Student: What surface does this nanobody cover on the carrier domain of easA, a nonribosomal peptide synthetase from Emericella nidulans?

The target is: TNNEVVEKDIREICAEVLRRPVGKIKLDKSFIAQGGDSLLAIKLMARCGEAGYTITINDMLQATSIRELCQSVKLAE

The starting binder is: EVQLVESGGGLVQTGDSLRLSCAASGSTSSFDSVAWFRQAPGKQRELVARVYRSGSLIYADFAKVRFTISRDTAKQTVYLQMSSLRPEDTAVYYCAVFSRNAAYWGQGTQVTVSS

Modelled complex:
């Protein structure tokens, strides 16, 4: 089940890390496919962790899309 | 324990400005970011803006031009300055603070923008 809140929040963080408008961040593509690299992936994980989401490097690299990545995380309550 | 108190909401007209405040009190152990979220009737809660401990900022697309998040370190307060308000900005606005394993949410403050 899609978590709209998580997807919107993570999409915004992705946009900031990649320095792109959020509208250009496609949920059906991976972070790497959209210009991310290993260094930017580490930055994304740090920013997400600081925003209350915990993402492992394995989850980041194995996800085939941002949407898939979001299914493995929850916002801290 | 951290307690968050939001203030500054109210009824305003299209084009008006409002400044929301979020004051933290109690056990202010370290947090990594502070954010404003909003929830309009019948919709899911959405990010408005976030500020990280480092000072880095994130804004939702609808907020990038019209809203500004800021911190007053002397007062331990986070603000959301909202300008050029529109009826679609009508929502309950929530302040939240985050760390890797914890979140604290305020009760929310209502902002209503009439046409």
């Amino acid at each position: 089940t899609n978590n709209e809140v998580v997807e919107k929040d993570i999409r915004e963080i992705c946009a900031e890390v990649l320095r792109r408008p959020v509208g250009k961040i496609k949920l059906d593509k991976s972070f790497i496919a959209q210009g991310g690299d290993s260094l930017l992936a580490i930055k994304l994980m740090a920013r997400c962790g600081e925003a209350g989401y915990t993402i492992t490097i394995n989850d980041m690299l194995q996800a085939t899309s941002i949407r898939e990545l979001c299914q493995s995380v929850k916002l801290a309550e | 324990e951290v307690q968050l108190v939001e203030s500054g909401g109210g009824l305003v007209q299209t084009g008006d400005s409002l400044r929301l405040s979020c004051a933290a009190s109690g056990s202010t152990s370290s947090f990594d970011s502070v954010a404003w979220f909003r929830q309009a009737p019948g919709k899911q809660r959405e990010l408005v803006a976030r500020v990280y401990r480092s000072g880095s900022l994130i804004y939702a697309d609808f907020a990038k031009v019209r809203f500004t998040i800021s911190r007053d370190t002397a007062k331990q307060t986070v603000y959301l300055q909202m300008s050029s308000l529109r009826p679609e900005d009508t929502a309950v606005y929530y302040c939240a603070v985050f760390s890797r394993n914890a979140a604290y949410w305020g009760q929310g403050t209502q902002v209503t923008v009439s046409s």

Tutor: It covers helices mixing charged and small residues, plus neighbouring loops and the target's tail. Every structure and outcome here is a computed prediction, plausible but unmeasured. Numbering is sequential, not an antibody scheme, and the best design so far is the reference.

Student: With lysine in place of Tyr52 and glutamine in place of Ile58, should we expect a better binder?

Tutor: No, expect a large decline. In CDR2, Tyr52 hydrogen-bonds to the target's Arg47 backbone and lies against Arg47, Glu50 and Ala51, while Ile58 meets target Glu12 and Ile13. The mutant has no reliable placement, and neither swap can be singled out.

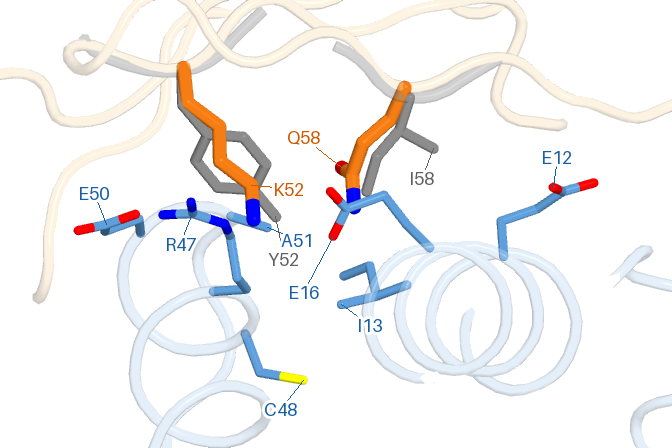
Lys52 and Gln58 near target Glu12, Ile13 and Arg47, with old side chains gray, new ones orange and target residues blue. These views use one predicted model apiece and draw its polar contacts as dashes; the description keeps to bonds found in a majority of the models.

Student: Is threonine in place of Ser33 bad news for binding?

Tutor: Yes, the prediction is far worse. Ser33, in CDR1, hydrogen-bonds to the target's Glu50 backbone. Threonine keeps a hydroxyl, but its pose is uncertain, so contacts don't explain the drop.

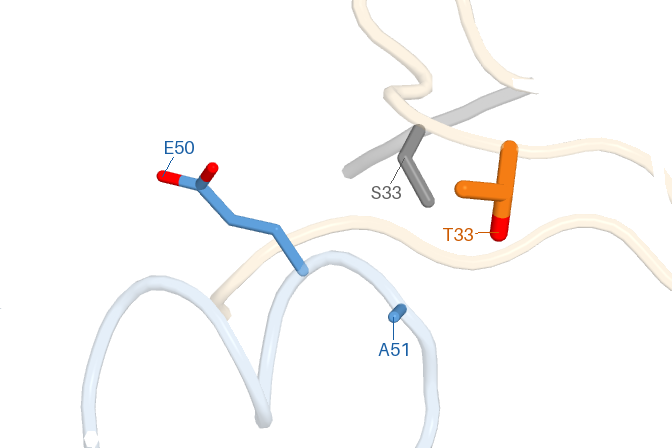
Threonine replacing Ser33, near target Glu50 and Ala51.

Student: Does tyrosine in place of Ile58 make a weaker binder?

Tutor: Yes, it is predicted to be much weaker, with no dependable pose. The ring may be too bulky beside target Glu12 and Ile13.

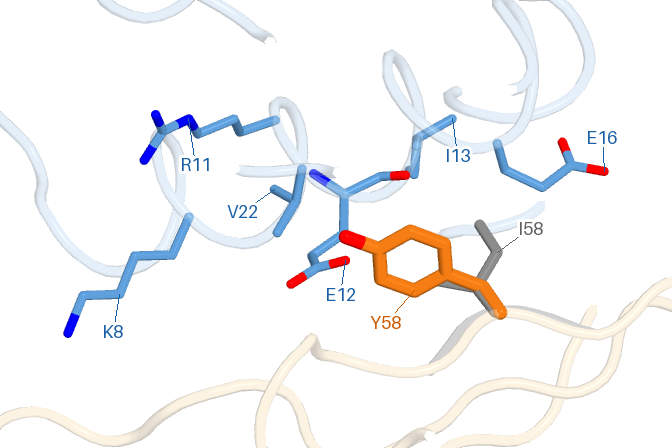
Tyrosine replacing Ile58, near target Glu12 and Ile13.

Student: Should leucine in place of Ile58 improve things?

Tutor: No, expect a decline. Its placement is unclear, but leucine matches isoleucine in size, so shape may matter against target Glu12 and Ile13.

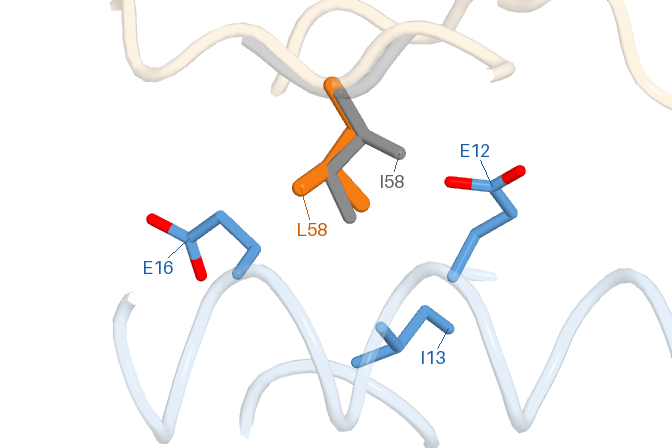
Leucine replacing Ile58, near target Glu12, Ile13 and Glu16.

Student: Is it bad news to put tyrosine in place of Asp32 and valine in place of Ser33?

Tutor: Yes, very bad, as modelled. Both original CDR1 residues touch target Glu50, and the mutant finds no convincing pose. Valine lacks a hydroxyl, though either swap could be responsible.

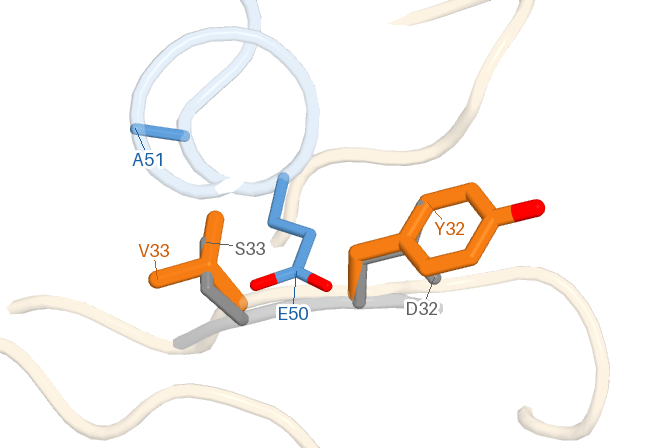
Tyr32 and Val33 near target Glu50 and Ala51.

Student: Does arginine in place of Phe98 weaken binding?

Tutor: Yes, predicted binding falls sharply. Phe98, in CDR3, rests on target Ala51, Gly52 and Leu75. Arginine's position is unresolved, but a charge probably suits that nonpolar patch poorly.

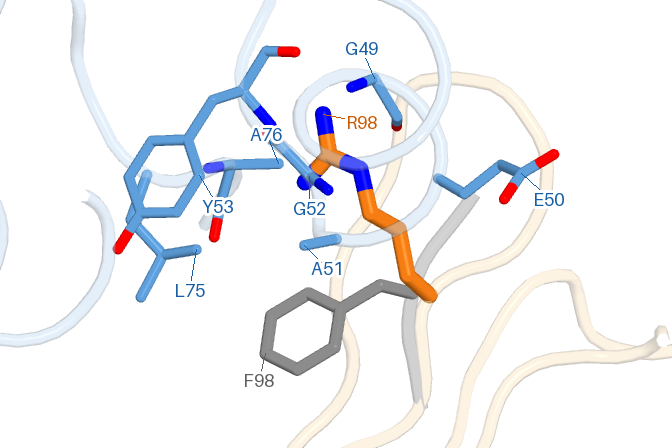
Arginine replacing Phe98, near target Ala51, Gly52 and Leu75.

Student: Should we expect a gain from tyrosine in place of Phe98?

Tutor: No, expect no meaningful change. The binder takes a different pose, with tyrosine against target Glu50 and Ala51. Keeping a ring seems tolerable here, but the reference retains phenylalanine.

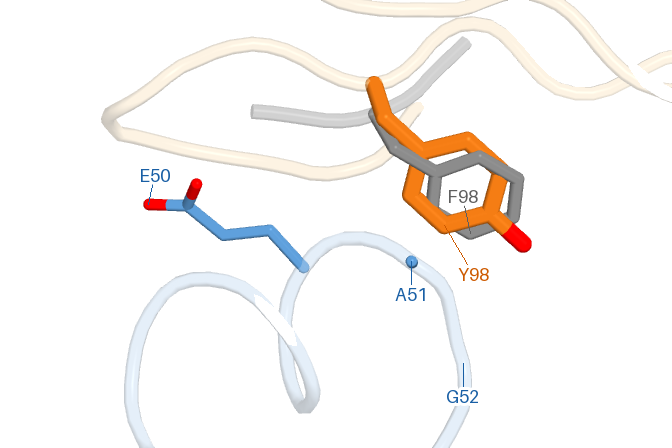
Tyrosine replacing Phe98, near target Glu50, Ala51 and Gly52.

Student: Is serine in place of Tyr52 bad news?

Tutor: Yes, a large loss is predicted, with no trustworthy pose. Serine is probably too short to reach target Arg47, Glu50 and Ala51 as the ring does.

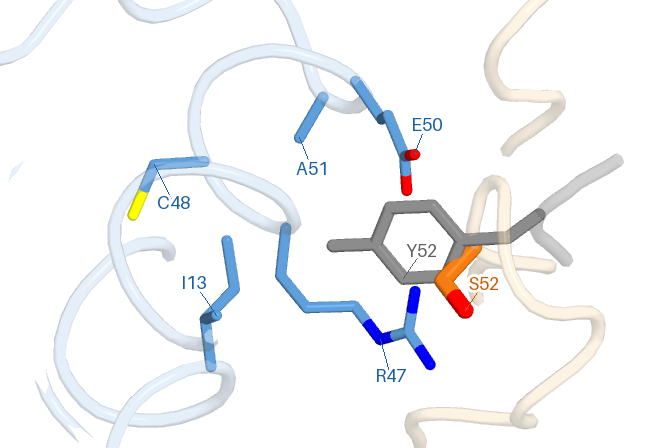
Serine replacing Tyr52, near target Arg47, Glu50 and Ala51.

Student: Is the binder weaker with leucine in place of both Ile58 and Ala103?

Tutor: Yes, it is modelled as weaker. Ala103, in CDR3, nestles against target Ala76 and Glu77. The new contacts are uncertain, and Leu58 alone already hurts, so Leu103's share is unknown.

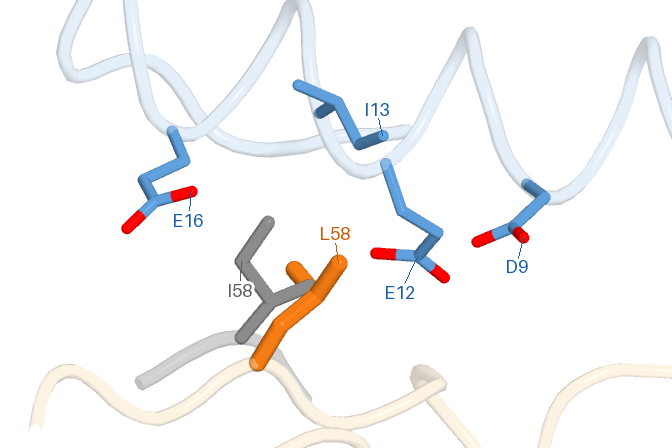
Leucine replacing Ile58, near target Asp9, Glu12 and Ile13.

Student: Would isoleucine in place of Arg100 improve it?

Tutor: No, expect about the same. Arg100, in CDR3, touches target Gly49; isoleucine only grazes Ala46, Gly49 and Glu50. The pose shifts, bringing binder Leu47 and Ala60 onto target Val5, but binder Tyr52 and Ser56 lose target Arg47, and binder Lys64 nears the target's like-charged Lys8. These changes may cancel, and the starting design remains the reference.

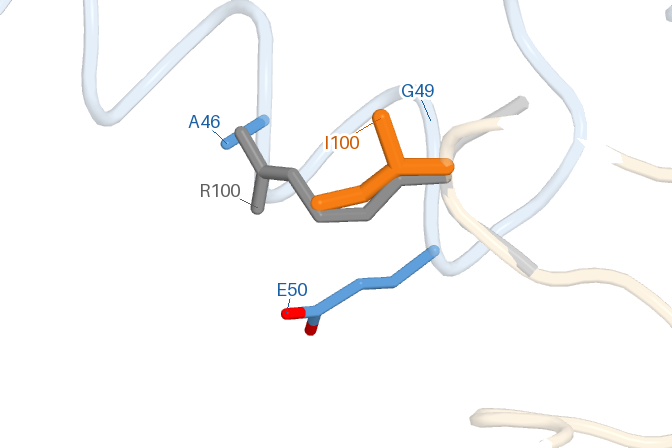
Isoleucine replacing Arg100, near target Ala46, Gly49 and Glu50.

Student: Are glutamine in place of Arg100 and tyrosine in place of Asn101 bad news?

Tutor: Yes, the predicted loss is large. The original CDR3 pair touches target Gly49 and brushes Ala76. Those modest contacts don't explain it, and the mutant cannot be placed reliably.

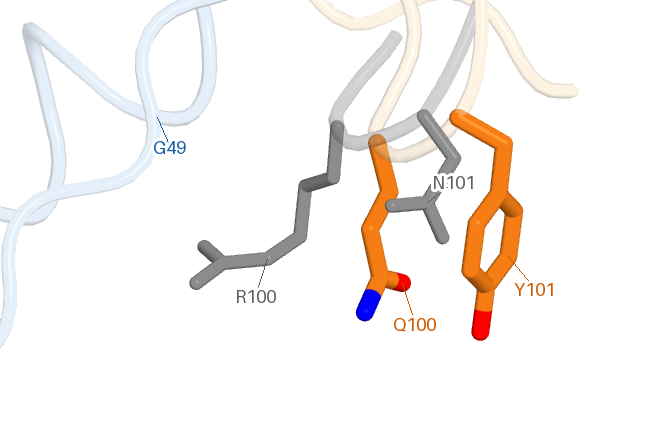
Gln100 and Tyr101 with target Gly49.

Student: Does arginine in place of Ser54 weaken the binder?

Tutor: Yes, weaker binding is expected. Ser54, in CDR2, skims target Arg47. A second arginine might repel it, although the mutant's pose is doubtful.

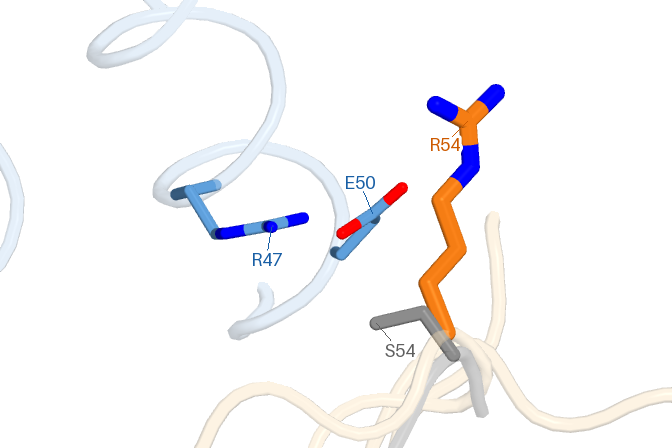
Arginine replacing Ser54, near target Arg47 and Glu50.

Student: With arginine in place of Tyr52 and leucine in place of Ile58, should we expect improvement?

Tutor: Yes, improvement is expected, and this mutant becomes the reference. The pose shifts: Arg52 trades tyrosine's contacts for a salt bridge with target Asp9, and Leu58 lies on target Val5, Lys8 and Asp9 instead of Glu12 and Ile13. Binder Phe98 exchanges target Leu75 for Ala76. There are possible costs, as binder Ser56 loses its hydrogen bond to target Arg47, and binder Asp61 and Lys64 approach like charges on target Glu4 and Lys8. Since Leu58 alone hurts, the gain appears to need Arg52, perhaps in partnership with it. The earlier lysine and glutamine pair suggests that positive charge alone is no guarantee.

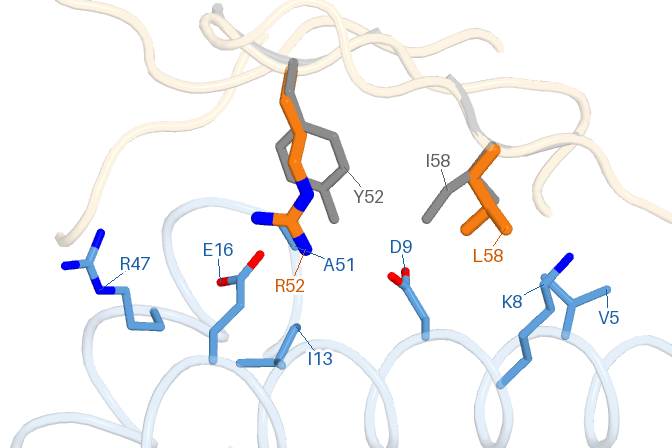
Arg52 and Leu58 near target Val5, Lys8 and Asp9.

Student: Are asparagine in place of Ser33 and tyrosine in place of Phe98 bad news?

Tutor: Yes, the prediction is much worse, with no settled pose. The swaps may disturb serine's bond to the target's Glu50 backbone or the ring's fit on target Ala51, Gly52 and Ala76; we cannot tell which.

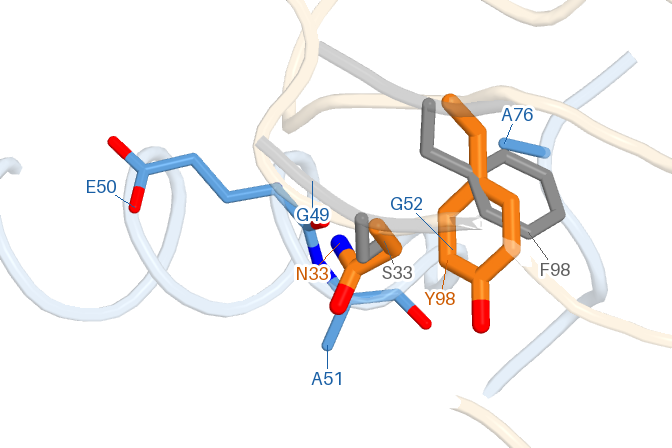
Asn33 and Tyr98 near target Glu50, Ala51 and Ala76.

Student: Does asparagine in place of Arg100 weaken binding?

Tutor: Yes, predicted binding is far weaker. In this reference, Arg100 lies against target Ala46 and forms a salt bridge with Glu50. The mutant's pose is uncertain, but short, neutral asparagine cannot keep that bridge, a likely cost.

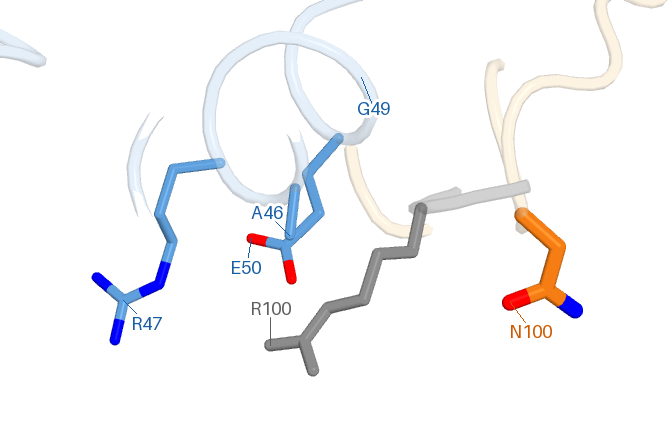
Asparagine replacing Arg100, near target Ala46 and Glu50.

Student: Should threonine in place of Ser33 improve this reference?

Tutor: Yes, improvement is expected, and the swap is kept. Threonine preserves the bond to the target's Glu50 backbone and adds contact with Ala51. Binder Arg50 leaves that alanine, and both it and Arg52 gain salt bridges to target Glu12. The same swap hurts the starting design, so its value apparently depends on the shifted pose.

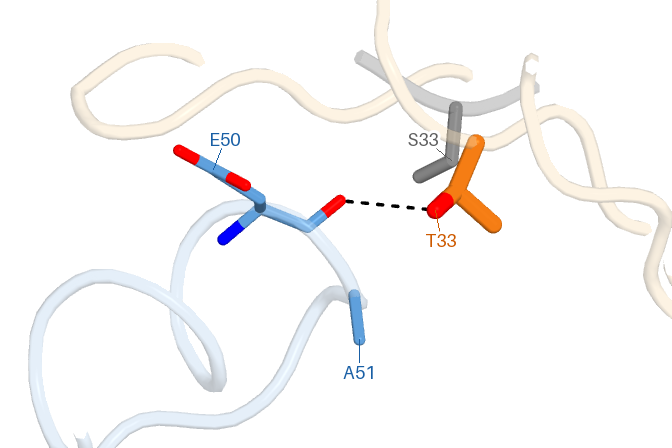
Threonine replacing Ser33, near target Glu50 and Ala51.

Student: Is leucine in place of Thr28 bad news?

Tutor: No, it is predicted to be good news, and joins the reference. Neither residue at this CDR1 position touches the target consistently, so contacts don't explain the gain.

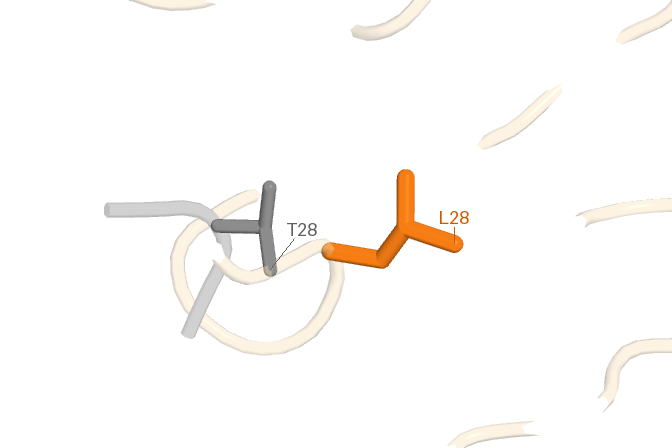
Leucine replacing Thr28, with no target residue close enough to draw.

Student: Does leucine in place of Ala103 make a weaker binder?

Tutor: Yes, much weaker in the prediction, so alanine stays. No clear pose emerges; there may be too little room for leucine against target Ala76 and Glu77.

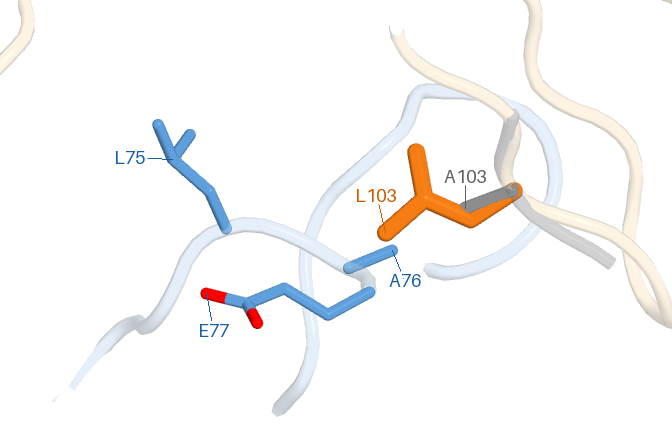
Leucine replacing Ala103, near target Leu75, Ala76 and Glu77.

Student: Which design comes out best?

Tutor: The one carrying Leu28, Thr33, Arg52 and Leu58. It is predicted to be far better than the start, with a confidently modelled interface.

Its sequence is: EVQLVESGGGLVQTGDSLRLSCAASGSLSSFDTVAWFRQAPGKQRELVARVRRSGSLLYADFAKVRFTISRDTAKQTVYLQMSSLRPEDTAVYYCAVFSRNAAYWGQGTQVTVSS

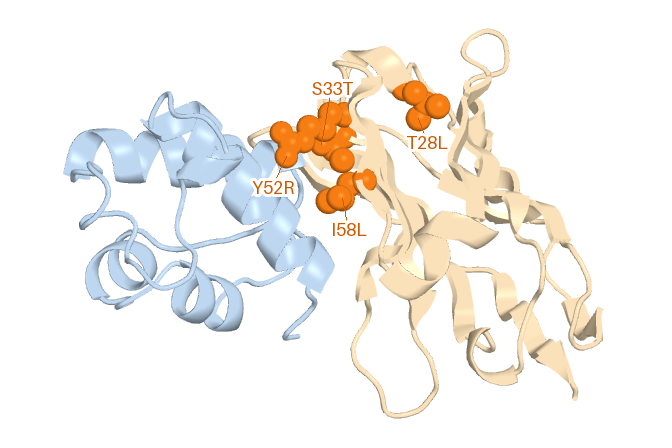
The final complex, with target pale blue, binder pale orange and changed side chains as orange spheres.

Student: What does this target want from a binder?

Tutor: The predictions favor arginines facing its acidic residues: binder Arg50 and Arg52 pair with target Asp9 and Glu12, Arg52 also reaches target Glu16, and Arg100 pairs with target Glu50. With Arg52 present, they favor Leu58 against target Val5, and Thr33, small and hydroxyl-bearing, at the target's Glu50 backbone. Leu28 helps for no evident reason.

They also favor keeping binder Phe98 over target Ala51 and Gly52, and little Ala103 beside the tail. Framework Phe37 and Trp105 cover target Leu75, though no swap tests them. The predictions argue against serine at binder position 52, arginine at 54 or 98, tyrosine at 58, leucine at 103, and removing Arg100 once its salt bridge forms. Judge each swap against the current pose, because its predicted effect can reverse when the binder shifts.